The target was the DAGKc domain of sphingosine kinase 2 from Arabidopsis thaliana.

Target sequence: GRPKRLLVFVNPFGGKKSAREIFVKEVKPLFEDADVQLEIQETKYQLHAKEFVKSMDVSKYDGIVCVSGDGILVEVVNGLLERADWRNALKLPIGMVPAGTGNGMIKSLLDTVGLRCCANSATISIIRGHKRSVDVATIAQGN

Starting minibinder sequence: MEKLKLSGTPEDRMIGLYLAHVMYRNKHKKPILTFKEFVKDLKSSPDMSVEPFIRDEETGEPAKLNLWLPSFRLRLN

Modelled complex:
């Protein structure tokens, strides 16, 4: 439905200011040009994103965007899984936006396929709505 | 790893396995492998077990997560 409304998590203190600058300079304008409304949560403490998604009204958003790093991503996924209504909550798509020279799942995937680790292209793919559906699994390795 | 009990295309299954790896390593505060390293390690480690984290009680199917990703193909061979 229109307008599209996204929940965005960004860690402004992740050791460098580059993630916040990249978000403000490159990511936010692209969403705004696409007429996407943003609710921006700058994380303030460990587990902030997890606690937010555990209690939030999922009907307010069309998806969640995690800017930089795997920590926020892991918090969001765990938070959604811990909800009583997880079946409905997991329907929310999750986007990962690389920011700077950071590490993370998205950078590693893009490197493997030879694509540039770029905030612009990740943002555009979110706007276009291209999704891949994956099972949520656990892995156990010996020792 | 011939038959994992996950659904989807081989590419989507591998992305899901990598996500599970990321979550596992984060939970246990261990270094996260790159995707290339994970795939190499998976091919050489026959005793890894994979299970759905949670199942839909009504359908019996594993819970699914939707990821926004740039359009690309993985070369797994």
């Amino acid at each position: 439905g229109r307008p599209k409304r996204l929940l965005v998590f960004v860690n402004p203190f992740g050791g460098k200011k580059s993630a916040r600058e990249i978000f403000v300079k490159e990511v936010k304008p692209l969403f705004e040009d696409a007429d996407v409304q943003l609710e921006i949560q700058e994380t303030k403490y460990q587990l902030h994103a997890k606690e937010f998604v555990k209690s939030m009204d999922v009907s307010k958003y069309d998806g969640i965007v995690c800017v930089s790093g795997d920590g926020i991503l892991v918090e969001v996924v765990n938070g959604l899984l811990e909800r009583a209504d997880w079946r409905n909550a997991l329907k929310l798509p999750i986007g990962m936006v690389p920011a700077g020279t950071g590490n993370g799942m998205i950078k590693s995937l893009l490197d493997t396929v030879g694509l540039r680790c770029c905030a612009n292209s990740a943002t555009i793919s979110i706007i276009r709505g291209h999704k891949r559906s994956v099972d949520v699994a656990t892995i156990a390795q010996g020792n | 790893m011939e038959k994992l009990k996950l659904s989807g295309t081989p590419e989507d299954r591998m992305i899901g396995l990598y996500l599970a790896h990321v979550m596992y390593r984060n939970k246990h505060k261990k270094p996260i492998l790159t995707f290339k390293e994970f795939v190499k390690d998976l091919k050489s480690s026959p005793d890894m077990s994979v299970e759905p984290f949670i199942r839909d009680e009504e359908t019996g199917e594993p819970a699914k997560l939707n990821l926004w990703l740039p359009s690309f193909r993985l070369r797994l061979n």

All structures and effects described here were predicted computationally, and none was measured in a binding experiment.

In the first trial, F53K+W68P+F72S ranked far lower than the starting design, which remained the reference, the best design so far. Binder W68 had lain among target P93, I94, G95, I126 and K131, pairing its backbone with I94. Proline, which has no amide hydrogen, lost that pairing and much of the packing. Serine at 72 exchanged nonpolar contacts with target L110, V113 and L115 for a hydrogen bond, whereas lysine at 53 kept the phenylalanine's partners. The losses at 68 and 72 were the likelier causes, although neither was isolated.

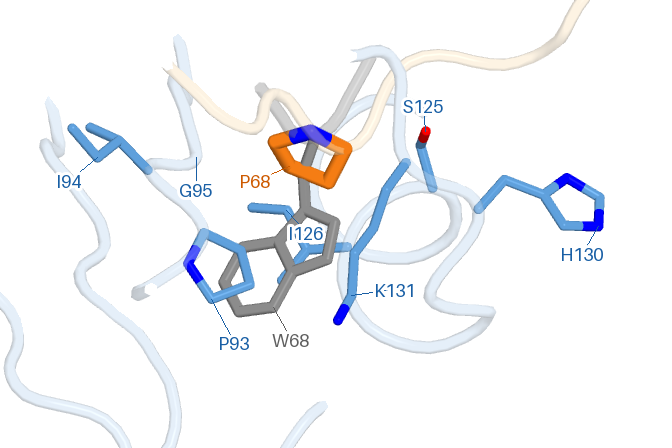
W68P beside target I94, G95 and I126, with the old side chain gray, the new one orange and target residues blue. The close-ups each come from a single predicted structure, whose polar contacts are dashed; some don't hold up in repeat predictions, and the text doesn't count them.

R73L, the second trial, was predicted to be tolerated, with no gain to carry forward. Arginine and leucine at this loop position both merely grazed target V113. Replacing a charge with a hydrocarbon presumably mattered little because neither side chain was engaged in the interface.

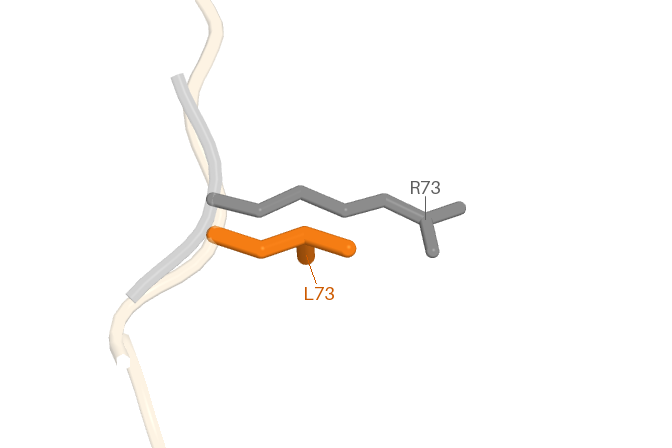
R73L, with no target residue near enough to be drawn.

The third trial, G16Y+A63N+N66W, was expected to reduce affinity greatly and was dropped. Glycine had left the binder's first helix only brushing target V134 and D135; tyrosine pressed against D135 through A137, while binder L6 and S7 lost contacts with D135 and binder A20 left A137. The ring may therefore have displaced its neighbors. Asparagine at 63 kept the alanine's contacts, and tryptophan at 66 spread from target P93 onto K91 and K131 through S133. Which mutation did the harm remained open.

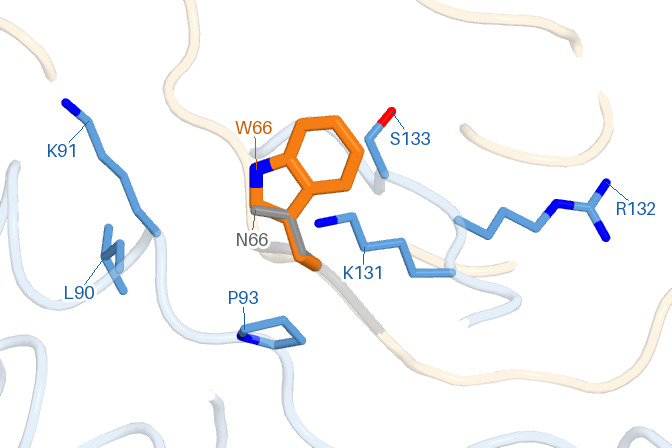
N66W among target K91, P93, K131 and S133.

D12M+A63E+L67Y ranked far lower in the fourth trial, leaving the reference unchanged. The binder could not be placed reliably, so only the old contacts offered clues. Binder D12 had formed a salt bridge with target R132, which methionine cannot make. A63 of the binder had rested on target W86, and its L67 had paired with the backbone of target R132. A lost ion pair, a charge beside an aromatic ring or added bulk on the strand could each have contributed.

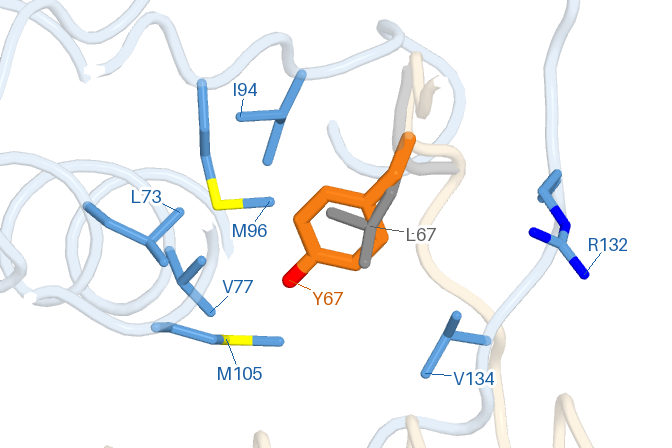
L67Y with target V77, I94, M96 and V134.

For the fifth trial, A63L+P70Y, the predicted effect was strongly negative, and neither mutation was kept. Leucine at 63 added packing against target L90 and V136, while tyrosine at 70 reached beyond target L110 to C117, S121 and A122. Elsewhere, binder F53 left target L81 and binder Y18 lost its hydrogen bond to target S108. The larger side chains may have gained their contacts at the expense of the overall fit.

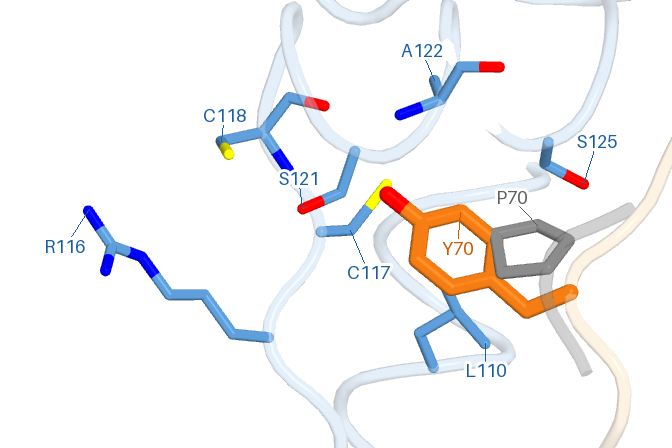
P70Y near target L110, C117, S121 and A122.

Tested alone in the sixth trial, L65I left predicted affinity about the same and was not adopted. This strand residue kept its backbone pairing with target V134, but its packing moved from V77 and I94 to L90, V134 and V136, and binder L67 picked up target M96. One set of aliphatic contacts apparently substituted for another.

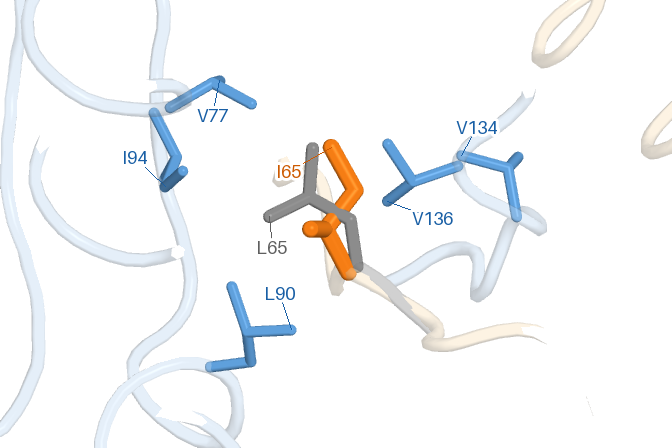
L65I amid target V77, L90, I94, V134 and V136.

The seventh trial, L17Y+S49M, ranked level with the reference and did not replace it. Tyrosine at 17, like leucine, only skimmed target I139. Position 49 held target A140 through backbone hydrogen bonding, which methionine supplied as serine had. Contacts with target D135 shifted from binder L6 and S7 to L4 without evident net cost.

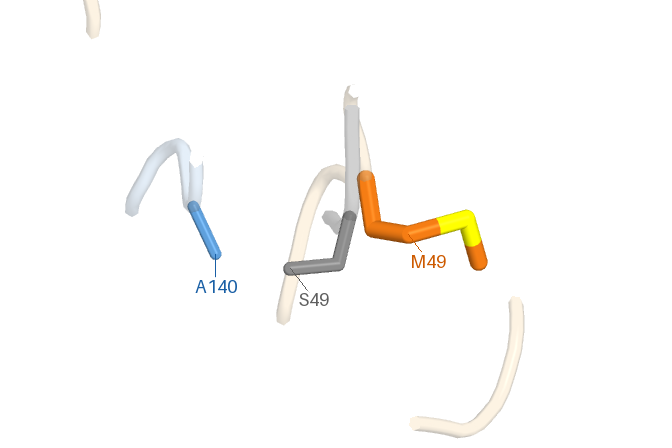
S49M next to target A140.

With E11D+I54K+L65I in the eighth trial, predicted affinity increased, and this design became the reference. Lysine at loop position 54 retained the packing on target W86 and added a hydrogen bond to the backbone of target L81. Its methylene chain can lie against a ring while its amine reaches a carbonyl. The shorter aspartate at 11 gave up a salt bridge with target R132, and isoleucine at 65 again met target V134 and V136. Since L65I alone had been neutral, I54K was a plausible contributor, but the gain belonged to the combination.

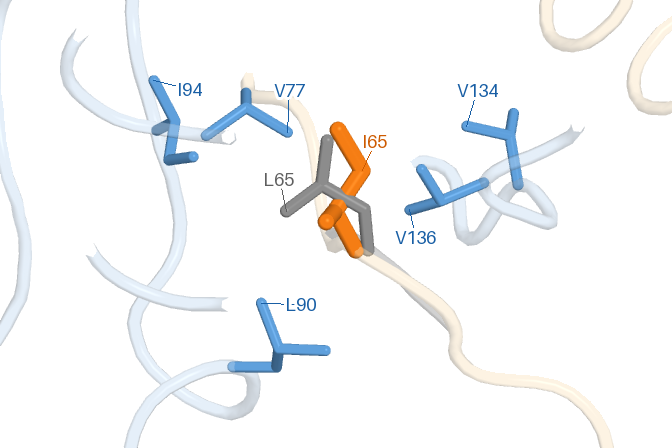
L65I with target L90, V134 and V136 nearby.

N26Y+S45N+F53K ranked slightly higher in the ninth trial, and all three mutations were carried forward. Tyrosine at 26 extended the first helix's contact from target V74 to G71, where the lack of a side chain can let a ring approach closely. Position 45 made no lasting contact in either form. Lysine at 53 preserved the packing on target L81 and V136 through T138, which suggested that it had not been the main liability in the first trial.

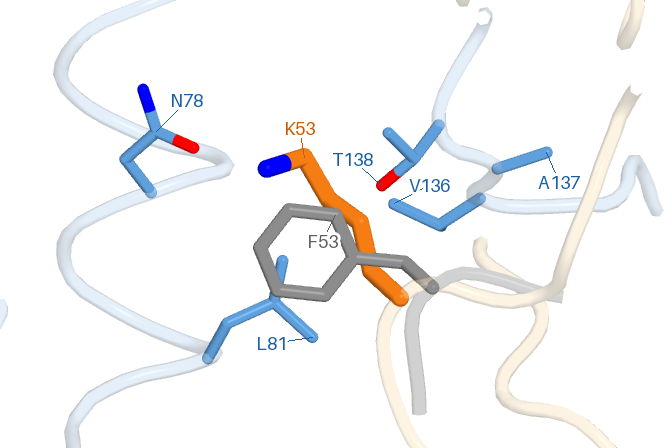
F53K beside target L81, V136, A137 and T138.

In the tenth trial, W68Y was predicted to be tolerated, and the reference stood. Tyrosine no longer reached target P3, L6 and G63, but it kept the packing around P93, I94, G95 and I126 and the backbone pairing with I94. Set against the earlier proline, this implied that an aromatic ring on an intact strand sufficed and that the indole's further reach was dispensable.

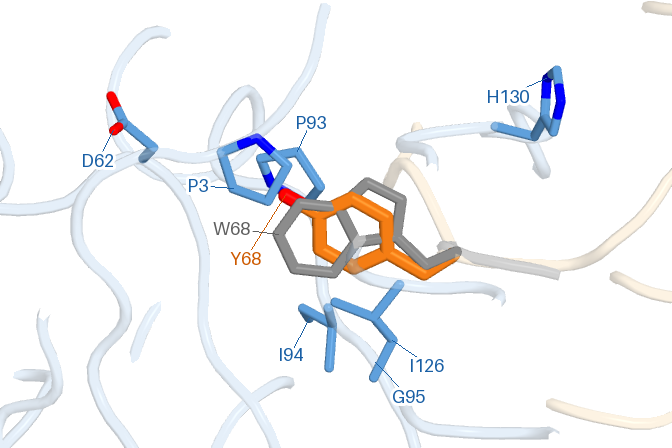
W68Y among target P3, P93, I94, G95 and I126.

The eleventh trial, I32H+K54N+A63W, was predicted to be damaging and was discarded. Histidine at 32 gained a hydrogen bond to target D70, but asparagine at 54 lost the lysine's hold on target L81 and W86. Tryptophan at 63 now lay against both of those residues, while binder K53 lost target L81 and its backbone pairing with V136. The large ring may have pushed the adjacent loop aside, although its effect could not be separated from the shortening at 54.

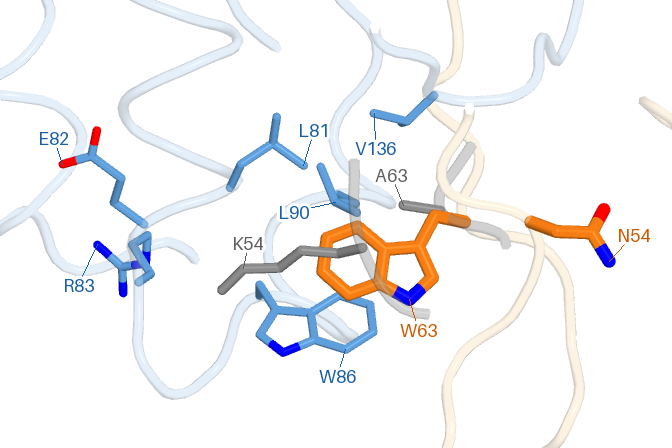
A63W and K54N near target L81, W86 and V136.

Y24F+K53F+P70S made little difference to the ranking in the twelfth trial and was not retained. Without its hydroxyl, residue 24 packed against target Q141 instead of hydrogen bonding to its backbone. Serine at 70 lost the proline's packing on target L110 and S125, though it had a backbone hydrogen bond to R132. Phenylalanine at 53 had the same partners as lysine, again suggesting that either could serve.

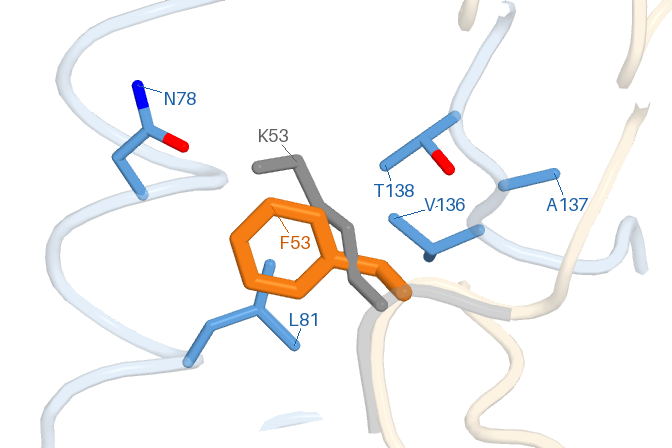
K53F with target N78, L81, V136 and T138.

The thirteenth trial, E51Y, was expected to enhance affinity slightly and supplied the next reference. The binder's first strand kept its backbone pairing with target T138, and the new ring packed against target A140. As the only mutation, it accounted for the gain, perhaps because an aromatic face covered that small nonpolar residue better than a carboxylate did. The A140 contact did not persist in later models, however, so this explanation was tentative.

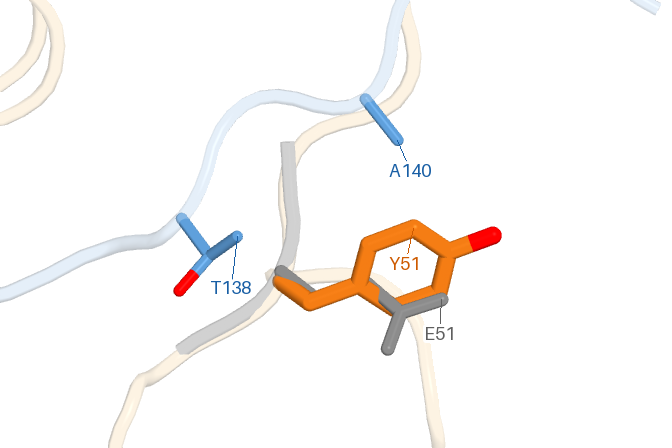
E51Y alongside target T138 and A140.

The predicted effect of M48I+W68Y, the fourteenth trial, was slightly positive, and both mutations entered the reference. Isoleucine at 48 touched target I139 and Q141 as methionine had, and tyrosine at 68 again kept the central contacts of tryptophan. The earlier neutrality of W68Y pointed toward M48I, whose less flexible side chain might suit I139. The background had since changed, though, and the contacts gave no clear explanation.

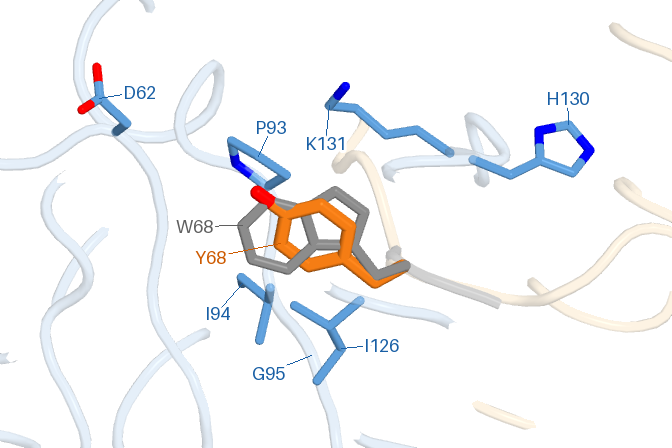
W68Y against target P93, I94, I126 and K131.

N66W alone, in the fifteenth trial, ranked about equal to the reference and was left out. Asparagine had touched target P93 and K131; tryptophan added K91, R132 and S133 while preserving the backbone pairing with I94. The broader contact brought no predicted benefit. It also suggested that G16Y or A63N had been the more likely source of the loss in the third trial.

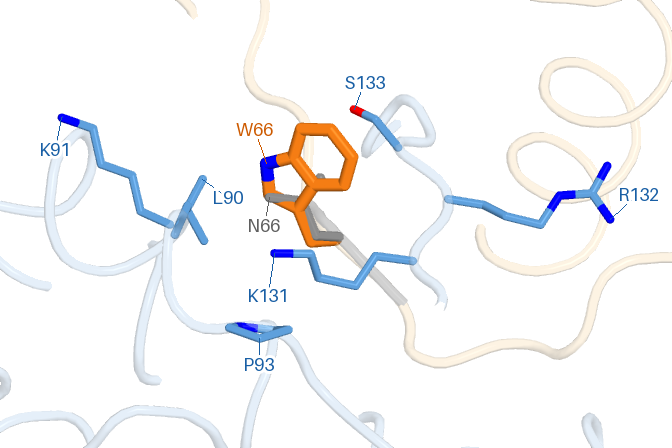
N66W beside target K91, P93, R132 and S133.

In the sixteenth trial, Y51E+N66F+Y68W left predicted affinity essentially unchanged, and the reference was retained. Phenylalanine at 66 lay on target K91, P93 and S133, and tryptophan at 68 recovered target P3, L6 and G63. All three positions kept their backbone pairing, which may explain the tolerance. Any small cost of restoring glutamate at 51 was not apparent in this combination.

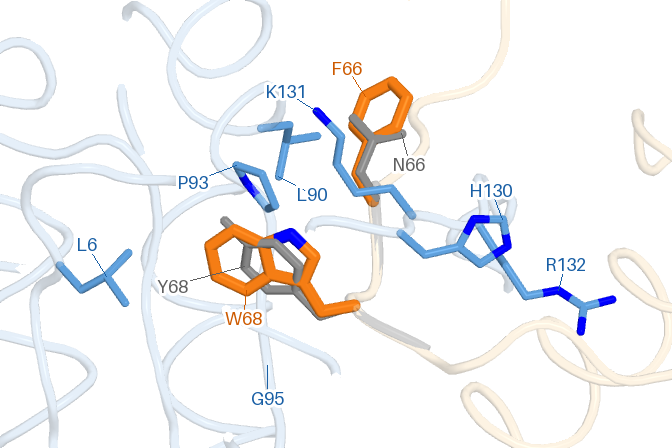
Y68W and N66F with target L6, P93, G95 and K131.

The best design overall was that of the fourteenth trial. It carried E11D+N26Y+S45N+M48I+E51Y+F53K+I54K+L65I+W68Y, ranked far higher than the start and had a confidently predicted interface.

Final sequence: MEKLKLSGTPDDRMIGLYLAHVMYRYKHKKPILTFKEFVKDLKSNPDISVYPKKRDEETGEPAKINLYLPSFRLRLN

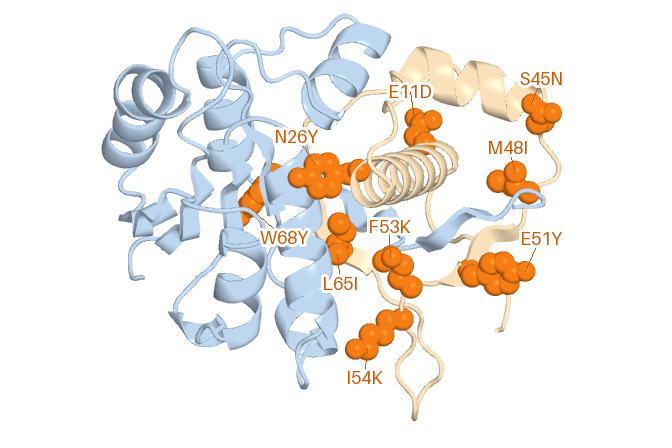
The final complex, with the target pale blue, the binder pale orange and side chains that differ from the start as orange spheres.

The predictions favored a binder that paired its backbone with the target's strands: binder 49 and 51 with A140 and T138, 53 and 63 with V136, 65 and 67 with V134 and R132, and 66 and 68 with I94. On that framework they favored tyrosine or tryptophan at 68, leucine or isoleucine at 65 and, slightly, tyrosine at 51. Lysine at 54 appeared to suit target L81 and W86, while 53 accepted lysine or phenylalanine and 66 accepted asparagine or an aromatic ring. Binder Y18, F35 and F72 covered the largely nonpolar target stretch from M105 to L115, binder M23 and Y26 met target V74, and binder D12, D56 and K64 formed salt bridges with target R132, R87 and D135.

The changes to avoid, all inferred from combined mutations, were proline at 68, loss of the ring at 72, a short side chain at 54, loss of the acid at 12, and tyrosine at 16, 67 or 70. Alanine was the safest choice at 63, since every design with a larger residue there ranked lower. Added bulk tended to fare poorly when it cost neighboring residues their contacts.